Client: My target is a DUF6968 domain-containing protein from Sphingomonadales, possibly just one domain of it: MKTPSDVGDIVASRIFDREDGKVSLSFHKPGPYPDPELDADPDDPPWRCFYTIAFPDGETKRSYSVGIDSIQALLLAFAGAMQALQYVGDGTPTRRPPLQWLGEDDLGLSIRHFE

The starting binder is a nanobody, numbered sequentially along its chain: QVQLQESGGGLVQAGGSLRLSCAASGGKRRIYAMAWFRQAPGKAREFAAGILWGGDYTDYEDSVKGRFTISRDNAKNTMYLQMNSLKPEDTAVYYCAATTRFLVLGLSKEKKYDYWGKGTQVTVSS

Where does it sit?

Consultant: Every structure and binding effect here is calculated, not measured. The target's site spans a strand face from Lys61 to Gly67, with Tyr51 alongside, a helix from Gln72 to Ala84, and loops that include the acidic stretch from Tyr33 to Asp39. The nanobody's CDR1 meets that stretch, CDR2 meets the strands and helix, and CDR3 lies near the target's Pro46 and Ile68.

Client: What does G54R+D56Y do in CDR2?

Consultant: Predicted affinity is lower. In the starting design, the binder's Gly54 grazes the target's Tyr64 and Ser65, while Asp56 hydrogen-bonds to Tyr51 and Ser63 and forms a salt bridge with Lys61. Tyrosine lacks that charge, and arginine may crowd the strand, but the mutant cannot be placed reliably, so both explanations are inferences.

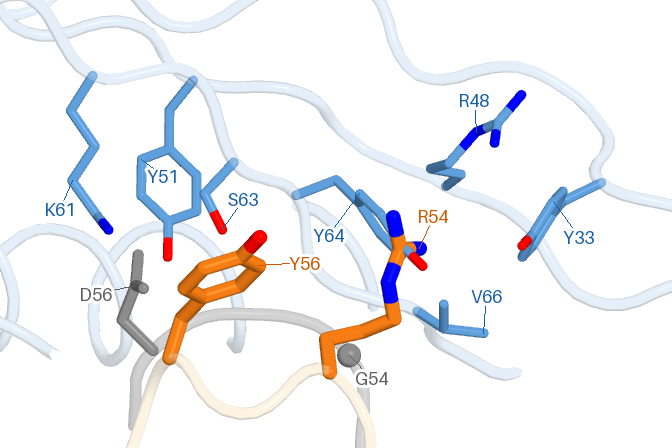
G54R+D56Y laid onto the earlier pose near target Tyr51, Lys61, Ser63 and Tyr64, with old side chains gray, new ones orange and target residues blue. These views use one predicted model apiece and draw its polar contacts as dashes; some don't hold up in repeat predictions, and the text doesn't count them.

Client: And R30F+D56L?

Consultant: That pair is computed to be strongly unfavorable. Arg30 in CDR1 normally pairs with the target's Asp39, hydrogen-bonds to the Tyr33 backbone and rests against Tyr33, Leu38 and Pro46. Two hydrophobic replacements remove the charges behind both its salt bridge and Asp56's. No dependable pose emerges, and their effects cannot be separated.

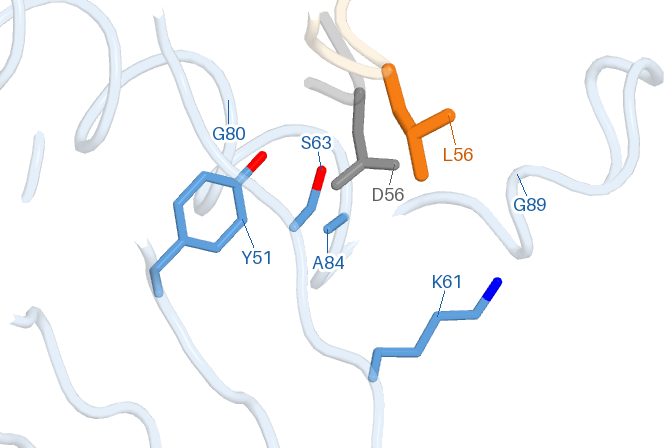
D56L beside target Tyr51, Lys61 and Ser63.

Client: How about G55F+T58S, both in CDR2?

Consultant: Predicted affinity is much lower, with the binder's position uncertain. Its Gly55 makes a backbone-to-backbone hydrogen bond with the target's Tyr64, and Thr58 bonds to Gln83. Serine keeps a hydroxyl, so I suspect the phenyl ring, added where two backbones approach closely.

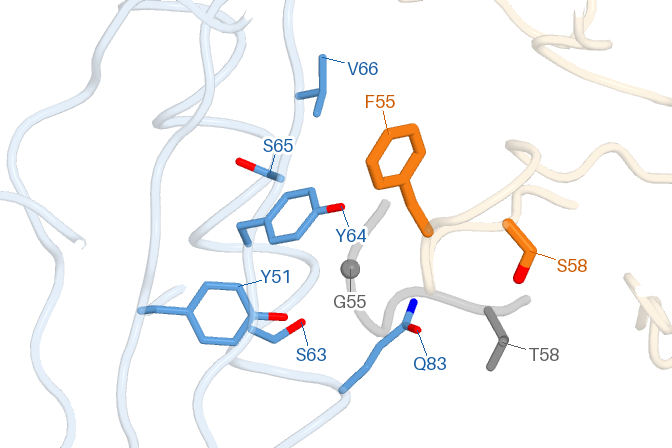
G55F+T58S near target Tyr64, Ser65 and Gln83.

Client: What about G55R alone?

Consultant: It is computed to be highly unfavorable, and again yields no trustworthy pose. This time the loss belongs to position 55. Glycine probably supplies the close fit or backbone shape needed to pair with the target's Tyr64.

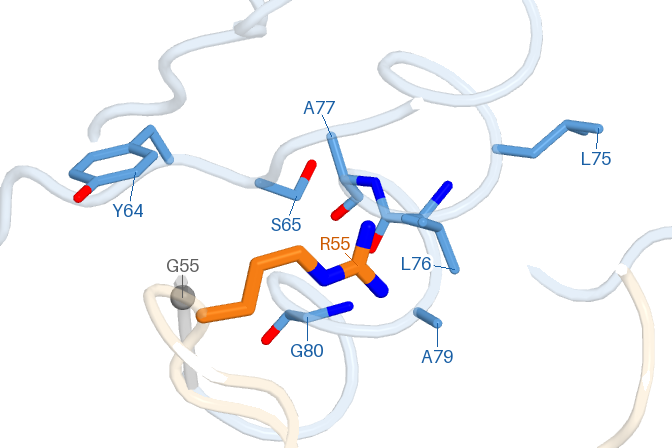
G55R laid onto the earlier pose, near target Tyr64, Ser65 and Leu76.

Client: And F102L in CDR3?

Consultant: Predicted affinity is higher, so this becomes the working design. Phe102 lay against the target's Pro46, Val66, Gly67 and Ile68; leucine keeps Pro46 and Ile68 and reaches Leu38. Elsewhere, the binder's Arg29 gains a hydrogen bond to the Leu38 backbone, Thr100 gains one to Asp39, and Asp56 touches Gln83, though Leu105 leaves the target's His113. A smaller hydrophobic side chain may let the neighboring loops settle closer.

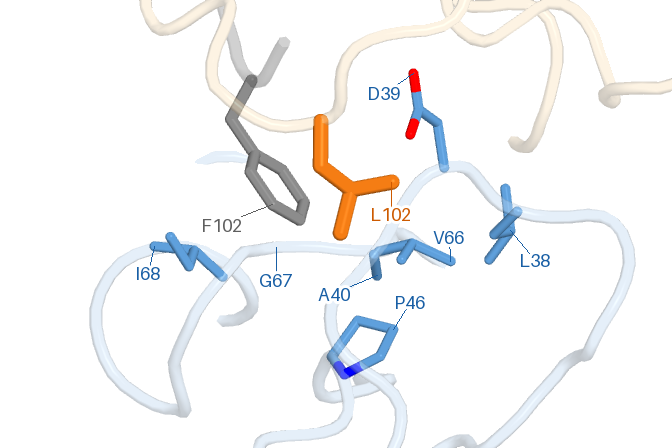
F102L among target Leu38, Pro46, Val66, Gly67 and Ile68.

Client: What does R30Y do?

Consultant: Predicted affinity is essentially unchanged, and Arg30 stays. In the working design, it forms salt bridges with the target's Asp35 and Glu37. Tyrosine instead lies against Tyr33, Leu38, Pro46 and Val66 in a shifted pose, where the binder's Tyr32 gains contact with Pro46 and Gly67 but loses its bond to the Val66 backbone. Added packing seems to offset the lost polar contacts.

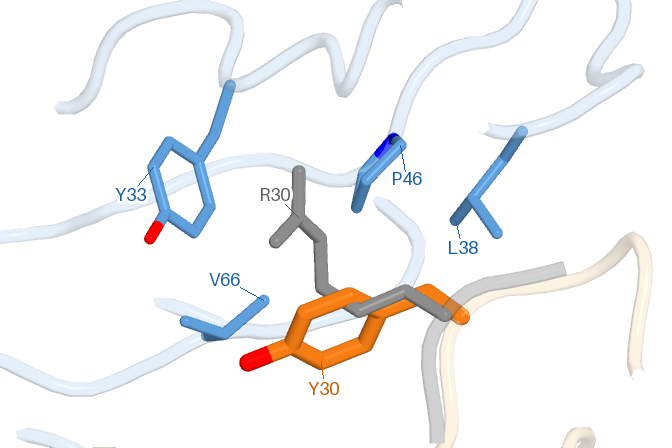
R30Y with the old binder laid onto the new pose, beside target Tyr33, Leu38, Pro46 and Val66.

Client: What happens with Y57N+K111E?

Consultant: The combination is computed to be favorable, and both changes join the working design. Tyr57 in CDR2 rested on the target's Ala79, whereas asparagine hydrogen-bonds to Ser65 and the Leu76 backbone, linking strand and helix. That plausibly outweighs the binder's lost Asp56 contact with Gln83 and Ser71 bond to Gly91. Neither lysine nor glutamate at CDR3 position 111 touches the target steadily, though the charge reversal could still contribute.

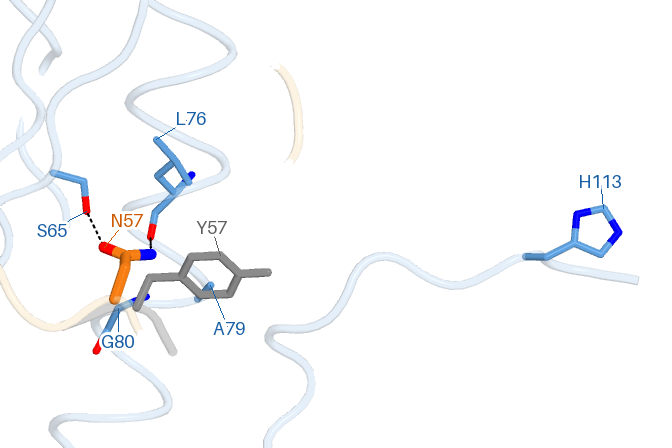
Y57N near target Ser65, Leu76 and Ala79.

Client: And L52P+G55E in CDR2?

Consultant: Predicted affinity is far lower, and the complex cannot be modelled with confidence. The binder's Leu52 sits against the target's Leu76, and Gly55 now only brushes Ser63 and Tyr64. Proline could distort the loop, while glutamate adds a side chain where phenylalanine and arginine also accompanied large losses.

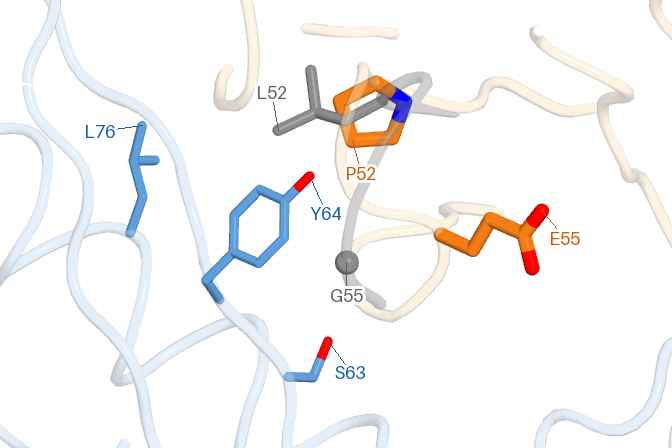
L52P+G55E near target Ser63, Tyr64 and Leu76.

Client: How does R30M+N57F fare?

Consultant: It is computed to be very unfavorable, with no reliable placement. Methionine cannot keep Arg30's salt bridges to the target's Asp35 and Glu37, and phenylalanine cannot make Asn57's side-chain hydrogen bonds. Since tyrosine was tolerated at 30, position 57 is a reasonable suspect, but neither change is isolated.

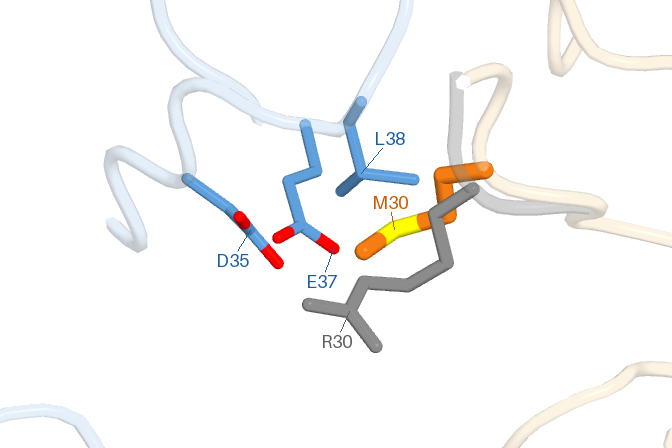
R30M laid onto the earlier pose, beside target Asp35, Glu37 and Leu38.

Client: What about Y32I in CDR1?

Consultant: That gives lower predicted affinity. The binder's Tyr32 both touches the target's Val66 and hydrogen-bonds to its backbone. Isoleucine contacts only Leu38, presumably because it is shorter and has no hydroxyl.

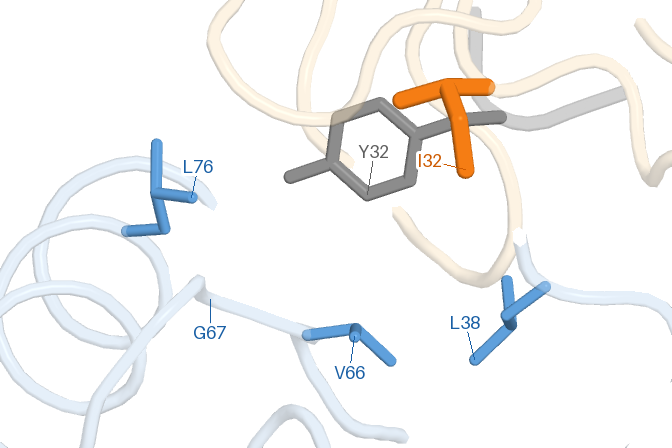
Y32I near target Leu38, Val66 and Gly67.

Client: And R30Y+T58A?

Consultant: Together they are computed to be unfavorable. Tyr30 keeps a backbone bond to the target's Glu37 and contact with Glu37 and Leu38, but the salt bridges go. Ala58 cannot make threonine's hydrogen bond to Gln83. The missing hydroxyl may matter, although R30Y's earlier neutral result came in a different design and pose.

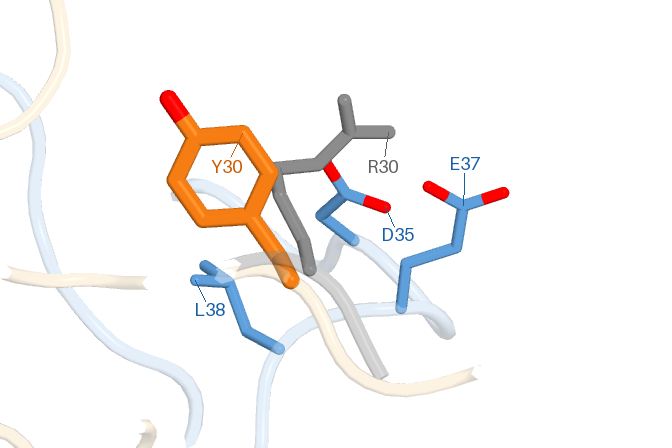
R30Y beside target Asp35, Glu37 and Leu38.

Client: What does D56Q+V104L do?

Consultant: Predicted affinity comes out lower. The binder's Gln56 still touches the target's Gly80, but loses aspartate's bonds to Tyr51 and Ser63, its salt bridge with Lys61 and its contact with Ala84. In CDR3, valine and leucine at 104 both merely skim Gln72. The likelier cause is therefore the longer, neutral side chain at 56.

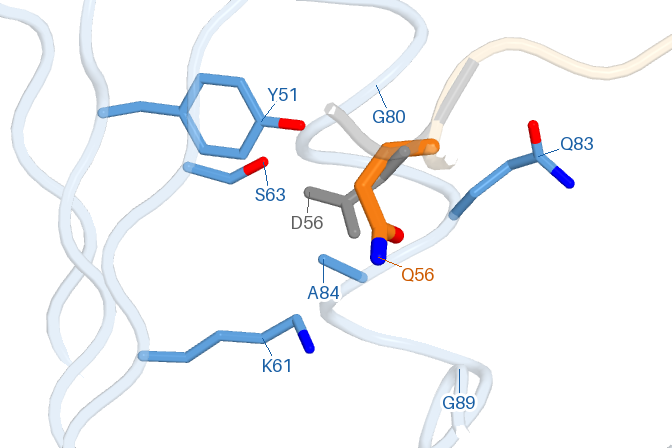
D56Q among target Tyr51, Lys61, Ser63, Gly80 and Ala84.

Client: How about Y32H+L52I?

Consultant: This mutant is computed to be unfavorable. The binder's His32 gives up the target's Val66 and hardly reaches Leu38. Ile52 loses leucine's contact with Leu76, and Asp56 slips off Ala84. Both changes look conservative, yet reach and branching apparently matter here, and either could be responsible.

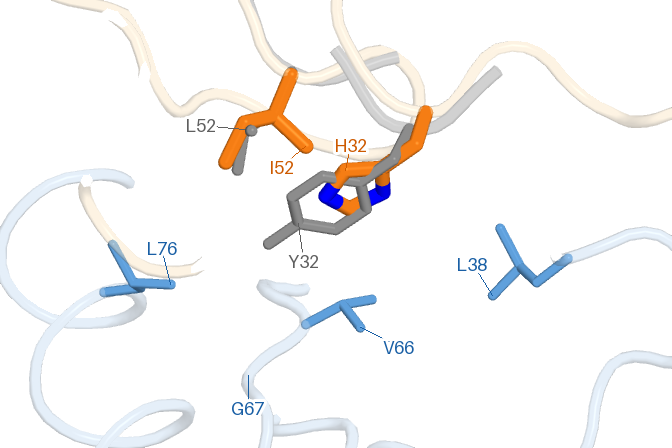
Y32H+L52I near target Leu38, Val66 and Leu76.

Client: And R29K+W53L?

Consultant: Predicted affinity is much higher, and the working design takes both. In CDR2, Trp53 had no lasting target contact, while leucine nestles against the target's Tyr64. In CDR1, Arg29 touched Asp39, while lysine only grazes Glu37. The pose shifts, and the binder's Arg30 trades its Asp35 salt bridge and Glu37 backbone bond for hydrogen bonds to the backbones of Tyr33 and Pro34. A better fit at 53 is plausible, but the gain belongs to the pair.

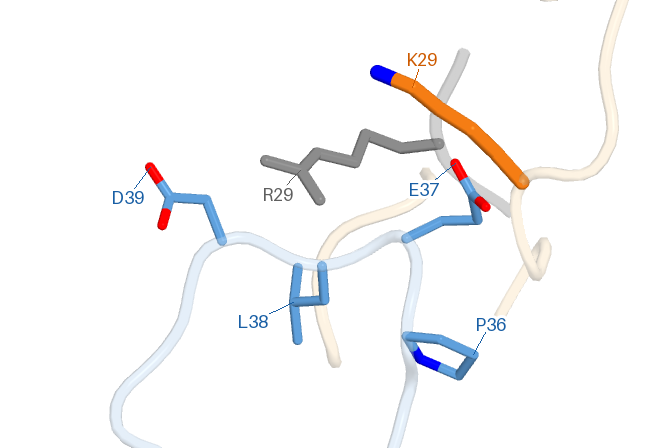
R29K near target Pro36, Glu37, Leu38 and Asp39.

Client: What about Y32F+L53G?

Consultant: These changes are computed to be strongly unfavorable. The binder's Tyr32 now hydrogen-bonds to the target's Asp35 and lies against Pro46 and Val66; phenylalanine keeps only Val66. Gly53 has no side chain to meet Tyr64. Arg30 regains its Asp35 salt bridge but leaves Tyr33 and Pro34, and Lys29's new contacts with Pro36 and Asp39 apparently cannot compensate.

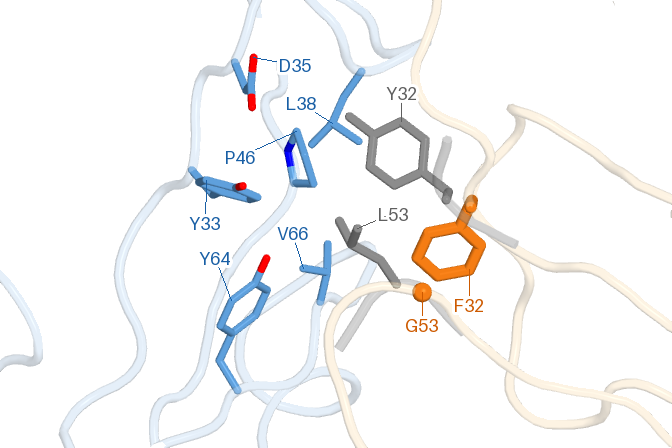
Y32F+L53G near target Asp35, Pro46, Tyr64 and Val66.

Client: Which design comes out best overall?

Consultant: The one carrying R29K+W53L+Y57N+F102L+K111E, with a confidently modelled interface and far higher predicted affinity than the start: QVQLQESGGGLVQAGGSLRLSCAASGGKKRIYAMAWFRQAPGKAREFAAGILLGGDNTDYEDSVKGRFTISRDNAKNTMYLQMNSLKPEDTAVYYCAATTRLLVLGLSKEEKYDYWGKGTQVTVSS

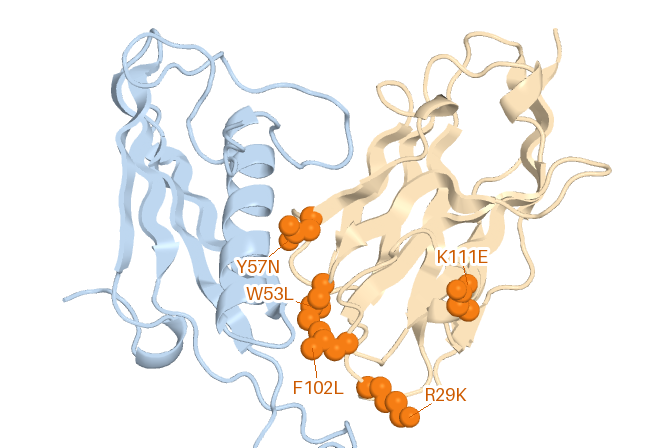
The whole final complex, with the target pale blue, the binder pale orange and side chains that differ from the start as orange spheres.

Client: So what does this target want from a binder?

Consultant: The predictions favor short polar side chains at two CDR2 positions: Asp56 for the target's Tyr51, Lys61 and Ser63, and Asn57 for Ser65 and the Leu76 backbone. They favor leucines at binder positions 52, 53 and 102, against the target's Leu76, Tyr64 and the Pro46 and Ile68 patch, respectively. In CDR1, Tyr32 offers a ring for the target's Pro46 and Val66 and a hydroxyl for Asp35. Arg30 suits the Tyr33 loop, although tyrosine matched it once. The binder's Val104 and framework Thr69 add contacts with the target's Gln72 and Gly91 loop.

They argue against a large side chain at binder position 55, losing the carboxylate at 56, and replacing Tyr32. Shrinking Leu53, altering Leu52 or Thr58, enlarging Gly54 and putting a ring at 57 also look risky, though that evidence comes from paired changes.